Mutating a minibinder against a bacterial DUF4164 family protein

The target is a DUF4164 family protein from bacteria.

Target sequence: MSNPEGNGEGPEQTAFVELEKIVEAALRHLAEVTLRAEMAEDRNAEFETLIKRFAGDEGDAGQVLHRLAQLEEDNEEMRSRLEAGQVSVNKLIAKIRFVEEGQ

Starting binder sequence: PPPPPNTPAGRRRRAVIAALEEMIGATDVLIDNFTAIGDPESRRLVRAFKRGKRNLRRILRAWRAM

Backbone model:
């Protein structure tokens, strides 16, 4: 009783189906976060342009531009993590399919 | 009982074990990445991936015991 339950094909299939659903939710969330990051980058570029045009880049305006550049660097790091997440998701999908098909 | 040595079934068993080990590794990377994002949905995904990892470890133990 205990051995077949611990090694049965039904529990394995259920686990892979559940993992696949988690991966699908992760893909949707990565798409959402990527879109938000892109919109934030566009808004920051707009602010930078407006600041330079109407206030210049010295004094208080220079400090705001410096803070925007730091925010852009932080956003680039987040995008790098999103790309790594995408690669990891693709690897996991491929491995699930390999186990399902080759077995 | 394990499949006979030097058979396609024996080689397949080793391949499945290797794939499960790689799946656990990929899950760990996903946990790290979503932990770093840190928003509420990412935290829910981290918990779900941890559950999936426990399931993968259970399956891996079963394959190693065969």
């Amino acid at each position: 009783m205990s051995n077949p339950e611990g090694n049965g094909e039904g529990p394995e299939q259920t686990a892979f189906v559940e993992l696949e659903k988690i991966v699908e939710a992760a893909l949707r969330h990565l798409a959402e976060v990527t879109l938000r990051a892109e919109m934030a980058e566009d808004r920051n570029a707009e602010f930078e342009t407006l600041i330079k045009r109407f206030a210049g880049d010295e004094g208080d305006a220079g400090q705001v531009l410096h803070r925007l550049a730091q925010l852009e660097e932080d956003n680039e790091e987040m995008r790098s993590r999103l790309e790594a997440g995408q690669v990891s998701v693709n690897k996991l999908i491929a491995k699930i399919r390999f186990v399902e098909e080759g077995q | 009982p394990p499949p006979p040595p030097n058979t396609p079934a024996g080689r397949r068993r080793r391949a499945v074990i290797a794939a499960l080990e790689e799946m656990i590794g990929a899950t760990d990377v996903l946990i790290d990445n979503f932990t770093a994002i840190g928003d509420p949905e990412s935290r829910r995904l981290v918990r779900a991936f941890k559950r999936g990892k426990r399931n993968l470890r259970r399956i891996l133990r079963a394959w190693r015991a065969m």

Every structure and outcome here comes from computational prediction, and none has been tested by experiment.

Design 1. With A15G, the binder is predicted to bind more tightly than the starting design. Ala15, in the binder's first helix, only grazes the target's Phe98, and glycine does the same. The differences lie elsewhere: binder Met23 reaches target Val99 and binder Asp39 forms a salt bridge with target Arg36, while binder Leu56 leaves target Phe16. Removing the methyl group may let the helix settle a little differently, though the local contacts do not explain the gain. This design becomes the incumbent, the best so far and the base for further mutations.

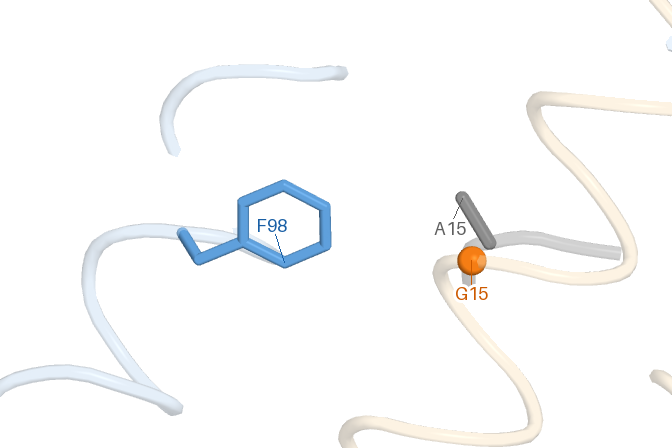
A15G beside target Phe98, with the old side chain in gray, the new one in orange and target residues in blue. Throughout, dashed lines are the polar contacts of just the one model drawn; the text counts only contacts that most of the models share.

Design 2. T27A and I37V together tighten predicted binding relative to the incumbent. Binder Thr27 just brushes target Leu92, and alanine makes no lasting contact. At the end of the first helix, Val37 keeps the contact that isoleucine has with target Met78 and adds target Val33. Binder Ala26 also meets target Leu92, Asn33 meets target Arg81, and Arg12 hydrogen-bonds to the backbone of target Phe98, although Ile59 loses target Phe16. Smaller side chains may let the helix lie closer, but the credit cannot be divided between them. Both mutations are carried forward.

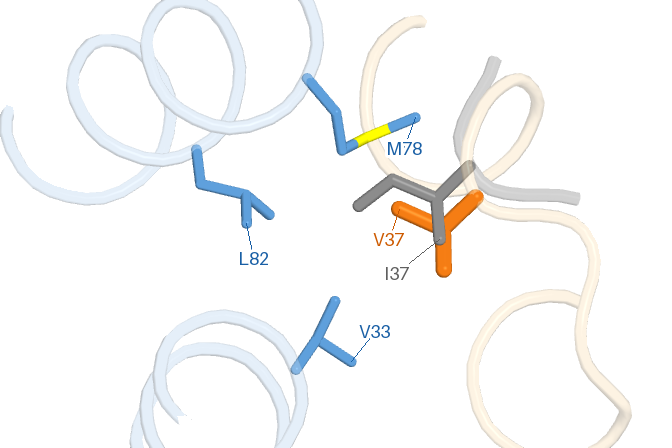
I37V with target Val33, Met78 and Leu82.

Design 3. The combination of G15A and E41I is predicted to bind far more weakly. Restoring the binder's Ala15 brings back the contact between its Leu56 and target Phe16, but position 15 no longer touches target Phe98, and binder Arg12 loses its hydrogen bond to that residue's backbone. In the second helix, Ile41 rests against target His29 as the glutamate does. Design 1 suggests that the alanine accounts for some of the loss, and removing an acid beside the histidine may add to it. The incumbent stays.

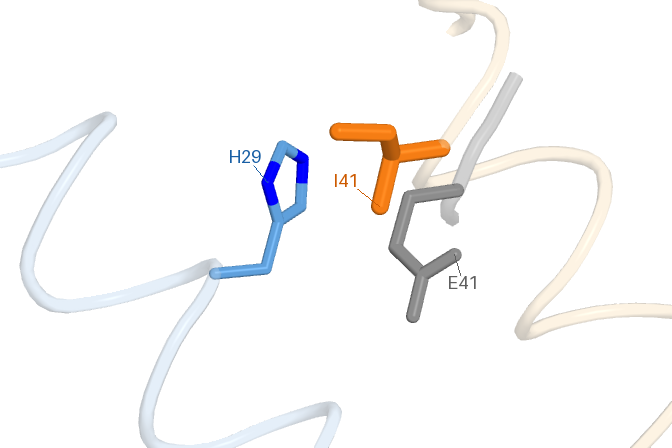
E41I next to target His29.

Design 4. F49S alone makes predicted binding much weaker. In the incumbent, Phe49 extends from the binder's second helix onto a hydrophobic patch formed by target Leu19, Ile22, Val23 and Ala26. With serine, the binder cannot be placed reliably on the target, so there are no new contacts to interpret. A small polar side chain presumably leaves that patch uncovered and removes an anchor. Phe49 is retained.

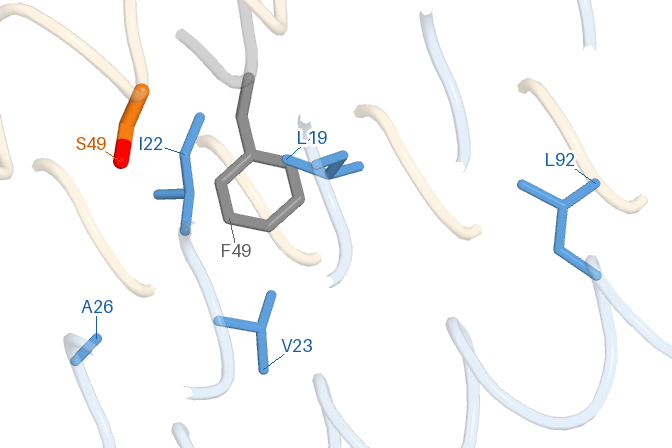
F49S with target Leu19, Ile22, Val23, Ala26 and Leu92.

Design 5. A design carrying R12Q and L30F is also predicted to bind much more weakly. The binder's Arg12 hydrogen-bonds to the backbone of target Phe98 and Val99, whereas glutamine bonds to that of Gly102. Binder Leu30 fits against target Gly85, Ser88 and Val89; phenylalanine keeps only Val89 of these and reaches target Ala26. Some contacts appear elsewhere, but binder Val16 and Ala19 lose target Val99 and Lys95, respectively. The ring may be too bulky for the leucine's site, although the change at position 12 could matter as well. Neither is kept.

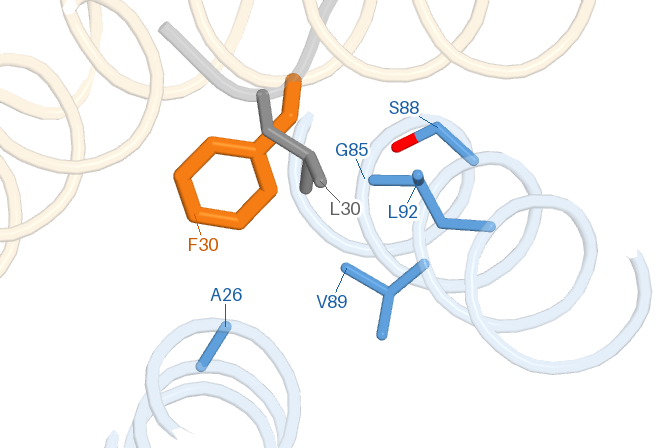
L30F among target Ala26, Gly85, Ser88, Val89 and Leu92.

Design 6. Pairing E41R with F49Y greatly weakens predicted binding. The binder's position on the target again becomes uncertain, so any explanation rests on the old contacts. Tyrosine would bring a hydroxyl into the hydrophobic patch around target Ile22 and Val23, where it may find no partner. Arginine would reverse the charge beside target His29. Either could be responsible, and the incumbent stands.

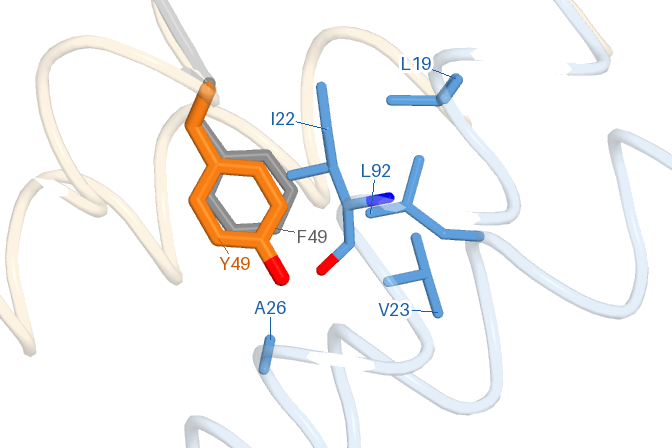
F49Y, with the variant overlaid on the earlier design's pose, near target Leu19, Ile22, Val23, Ala26 and Leu92.

Design 7. With A26N and I59K, the binder is predicted to bind far more weakly. Its Ala26 sits against target Ser88 and Leu92, which asparagine only skims. Its Ile59 lies against target Glu12, and lysine makes just glancing contact with Pro11, Glu12 and Ala15, with no salt bridge despite the complementary charge. Binder Arg12 also loses its bond to target Phe98, and binder Asn55 leaves target Ala15. Both substitutions appear to give up close contact without a polar interaction in return, and both are dropped.

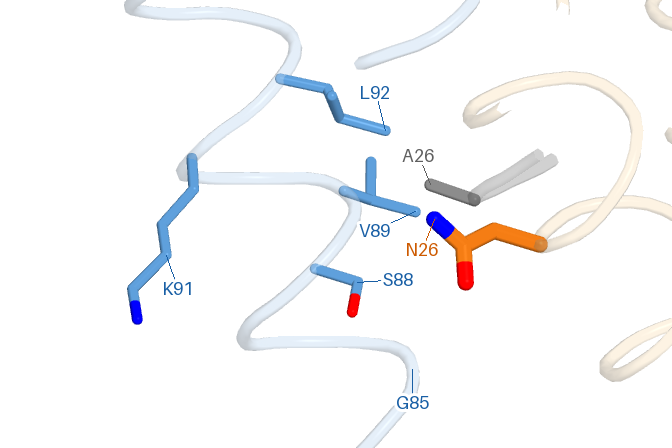
A26N with target Gly85, Ser88, Val89, Lys91 and Leu92.

Design 8. A26D together with N33V is predicted to bind more tightly. The binder's Asp26 keeps alanine's contacts with target Ser88 and Leu92, and adds a hydrogen bond to Ser88 and a salt bridge with Lys91. Asparagine is nearly the same size but lacks the charge to pair with the lysine. Binder Val33 gives up a hydrogen bond to the backbone of target Arg81 while still lying against that residue, and binder Met23 loses target Val99. The salt bridge is an attractive explanation, but the valine may contribute just as much. This is the new incumbent.

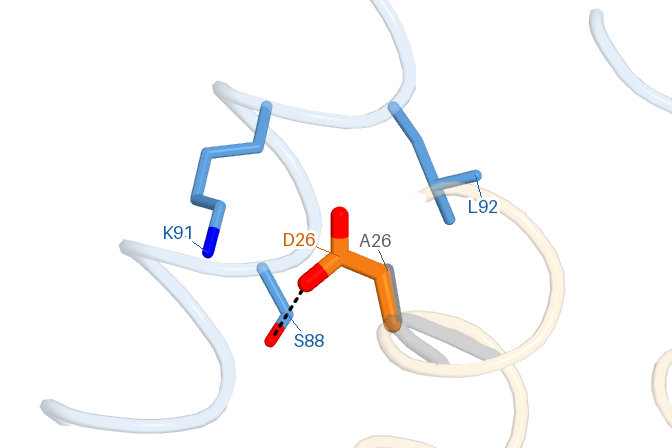
A26D with target Ser88, Lys91 and Leu92.

Design 9. A9L and R12Y leave predicted binding essentially unchanged. Binder position 9 has no persistent contact as either alanine or leucine. Tyr12 loses arginine's hydrogen bonds to the backbone of target Phe98 and Val99, but stays against Gly102 and bonds to its backbone. Binder Val16 also slips off target Val99. The arginine's particular bonds therefore seem replaceable, which makes Phe30 the likelier problem in design 5, though tyrosine is not glutamine. The incumbent is kept.

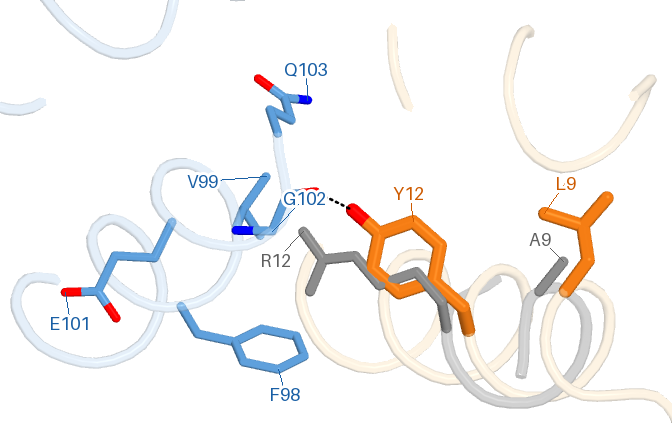
R12Y and A9L near target Phe98, Val99, Glu101, Gly102 and Gln103.

Design 10. Predicted binding is weaker with L20K and E41F. Like the leucine it replaces, binder Lys20 contacts target Phe16, and it adds target Val99 and a salt bridge with target Glu12. Binder Phe41 remains against target His29. However, binder Asp26 loses its hold on target Ser88, and binder Arg12 leaves target Gly102. The new salt bridge may not repay the cost of a charge among hydrophobic residues, or the loss of Glu41 may be to blame. Neither mutation is adopted.

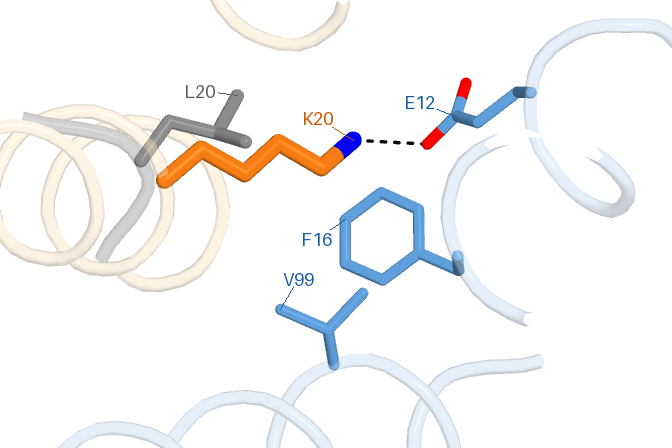
L20K with target Glu12, Phe16 and Val99.

Design 11. The binder with A9K and L56K is predicted to bind much more weakly. Position 9 still does not engage the target. Leu56, in the second helix, lies against target Leu19, which lysine hardly reaches. Binder Val16 and Asn55 lose target Val99 and Ala15, respectively, and binder Asp26 loses its bond to target Ser88. A charge on this hydrophobic face is the more plausible cause, though it is not tested alone. The incumbent remains.

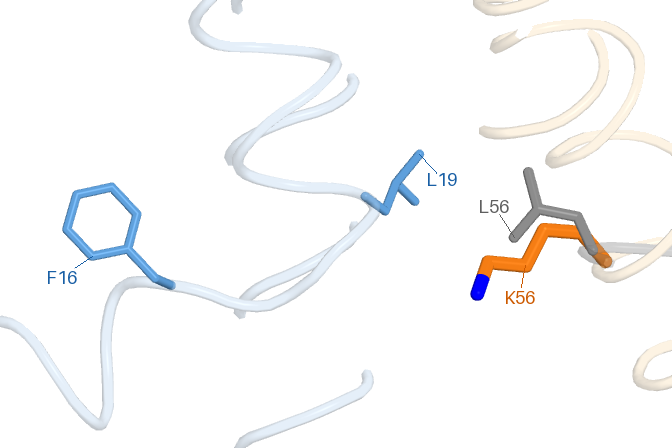
L56K beside target Phe16 and Leu19.

Design 12. D26E with M66Q is predicted to bind about as tightly as the incumbent. Binder Glu26 reproduces the aspartate's hydrogen bond to target Ser88, its salt bridge with Lys91 and its contact with Leu92, and binder Met23 regains target Val99. The binder's terminal residue 66 has no regular target contact in either form. The site seems to accept either length of acid, and the design is left as it is.

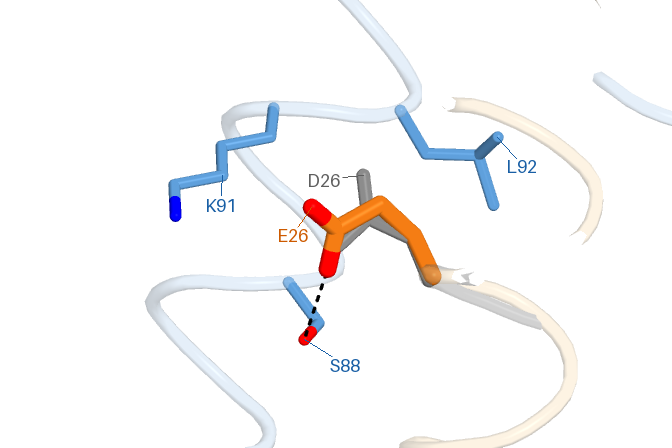
D26E with target Ser88, Lys91 and Leu92.

Design 13. Combining A9L with W63F makes no appreciable difference to predicted binding. Binder Leu9 again stays clear of the target. Binder Trp63 hydrogen-bonds to target Glu12, and phenylalanine, lacking the indole NH, loses that contact. Elsewhere, binder Arg51 gains a salt bridge with target Glu18, while binder Val16 loses target Val99. The tryptophan's bond may be worth little, or the salt bridge may offset its loss. These mutations are not carried forward.

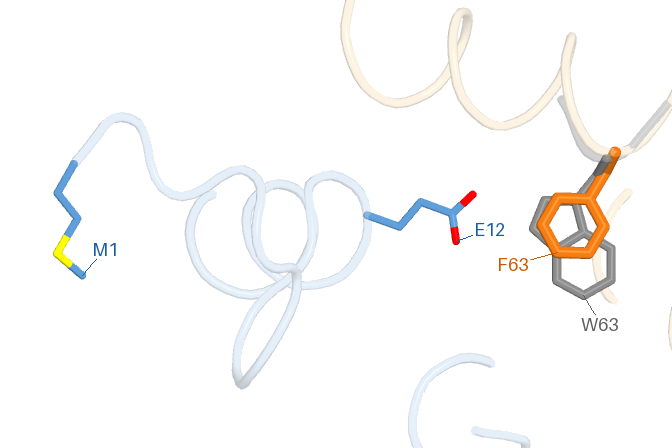
W63F with target Met1 and Glu12.

Design 14. On its own, A27R is predicted to bind far more weakly. Both alanine and arginine at binder position 27 only brush target Leu92, yet the neighboring Asp26 loses its hydrogen bond to target Ser88 and its salt bridge with Lys91. Binder Asn55 also leaves target Ala15. The long, charged side chain may compete for the aspartate or disturb how the binder's helices sit together. Either way, a residue with almost no target contact can still matter, and Ala27 stays.

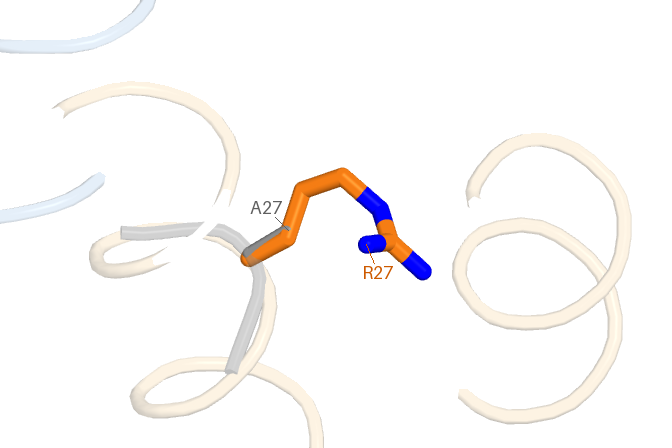
A27R, with no target residue near enough to be drawn.

Design 15. With D26A and F49L, predicted binding is about the same. Binder Ala26 keeps target Ser88 and Leu92 but has neither the hydrogen bond nor the salt bridge. Binder Leu49 holds target Ile22 and lets go of Val23 and Ala26, while binder Met23 and Val29 gain target Val99 and Ala84, respectively. Set against the serine and tyrosine designs, this suggests that position 49 needs hydrophobic bulk more than an aromatic ring. Unless the two mutations offset each other, it also suggests that Val33 matters more in design 8 than the contacts imply. The incumbent is unchanged.

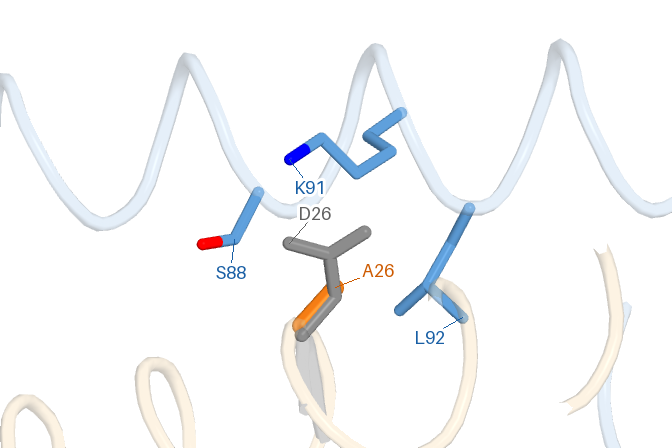
D26A with target Ser88, Lys91 and Leu92.

Design 16. L30S and R44Y give a design predicted to bind more weakly. Binder Ser30 only grazes target Ser88 and Val89 and loses Gly85, all of which leucine covers. Binder Asp26 now bonds to target Ser88 through its backbone instead of its side chain. Binder Arg44 has only a glancing contact with target Ala25, and tyrosine has no consistent one. The likelier cause is that serine underfills a site that phenylalanine seems to overfill. Neither mutation is kept.

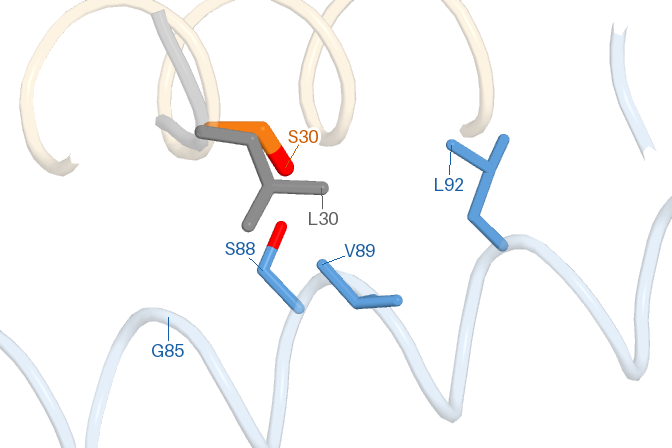
L30S with target Gly85, Ser88, Val89 and Leu92.

The best overall is design 8, which carries A15G, A26D, T27A, N33V and I37V. It is predicted to bind far more tightly than the starting design, and its interface is modelled with confidence.

Final binder sequence: PPPPPNTPAGRRRRGVIAALEEMIGDADVLIDVFTAVGDPESRRLVRAFKRGKRNLRRILRAWRAM

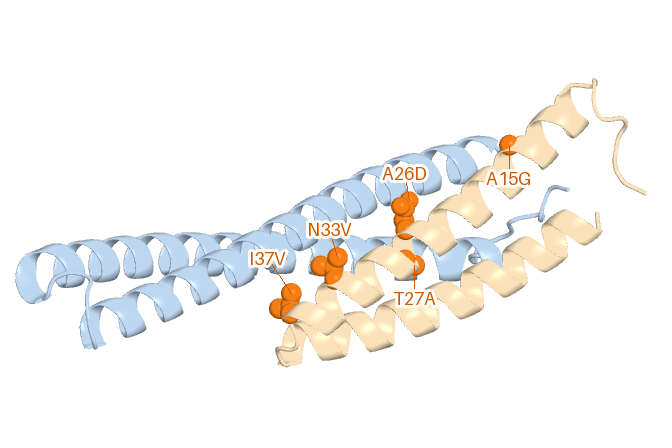
The whole final complex, with the target in pale blue, the binder in pale orange and side chains that differ from the start as orange spheres.

For this target, the predictions favor a binder with a well-fitted hydrophobic face across both helices. Binder position 49 needs a sizeable nonpolar side chain, phenylalanine or apparently leucine, against target Ile22. Leucine is favored at binder positions 20, 30 and 56, facing target Phe16, Val89 and Leu19, respectively, and isoleucine at 59, although each is only replaced alongside another mutation. Binder Met23, Phe34 and Leu45 also make broad contacts but are never varied.

The predictions also favor small residues at binder positions 15 and 27, and valines at 33 and 37 as part of paired changes. Either acid at 26 can pair with target Ser88 and Lys91, though alanine appears acceptable. Glu41 is worth keeping beside target His29, since every design that replaces it is predicted to bind more weakly, always with a second mutation present. Binder positions 9, 12, 63 and 66 tolerate some substitution. The changes to avoid are serine and probably tyrosine at 49, arginine at 27, a much larger or smaller residue at 30, and lysines on the hydrophobic face, even where an acid on the target lies within reach.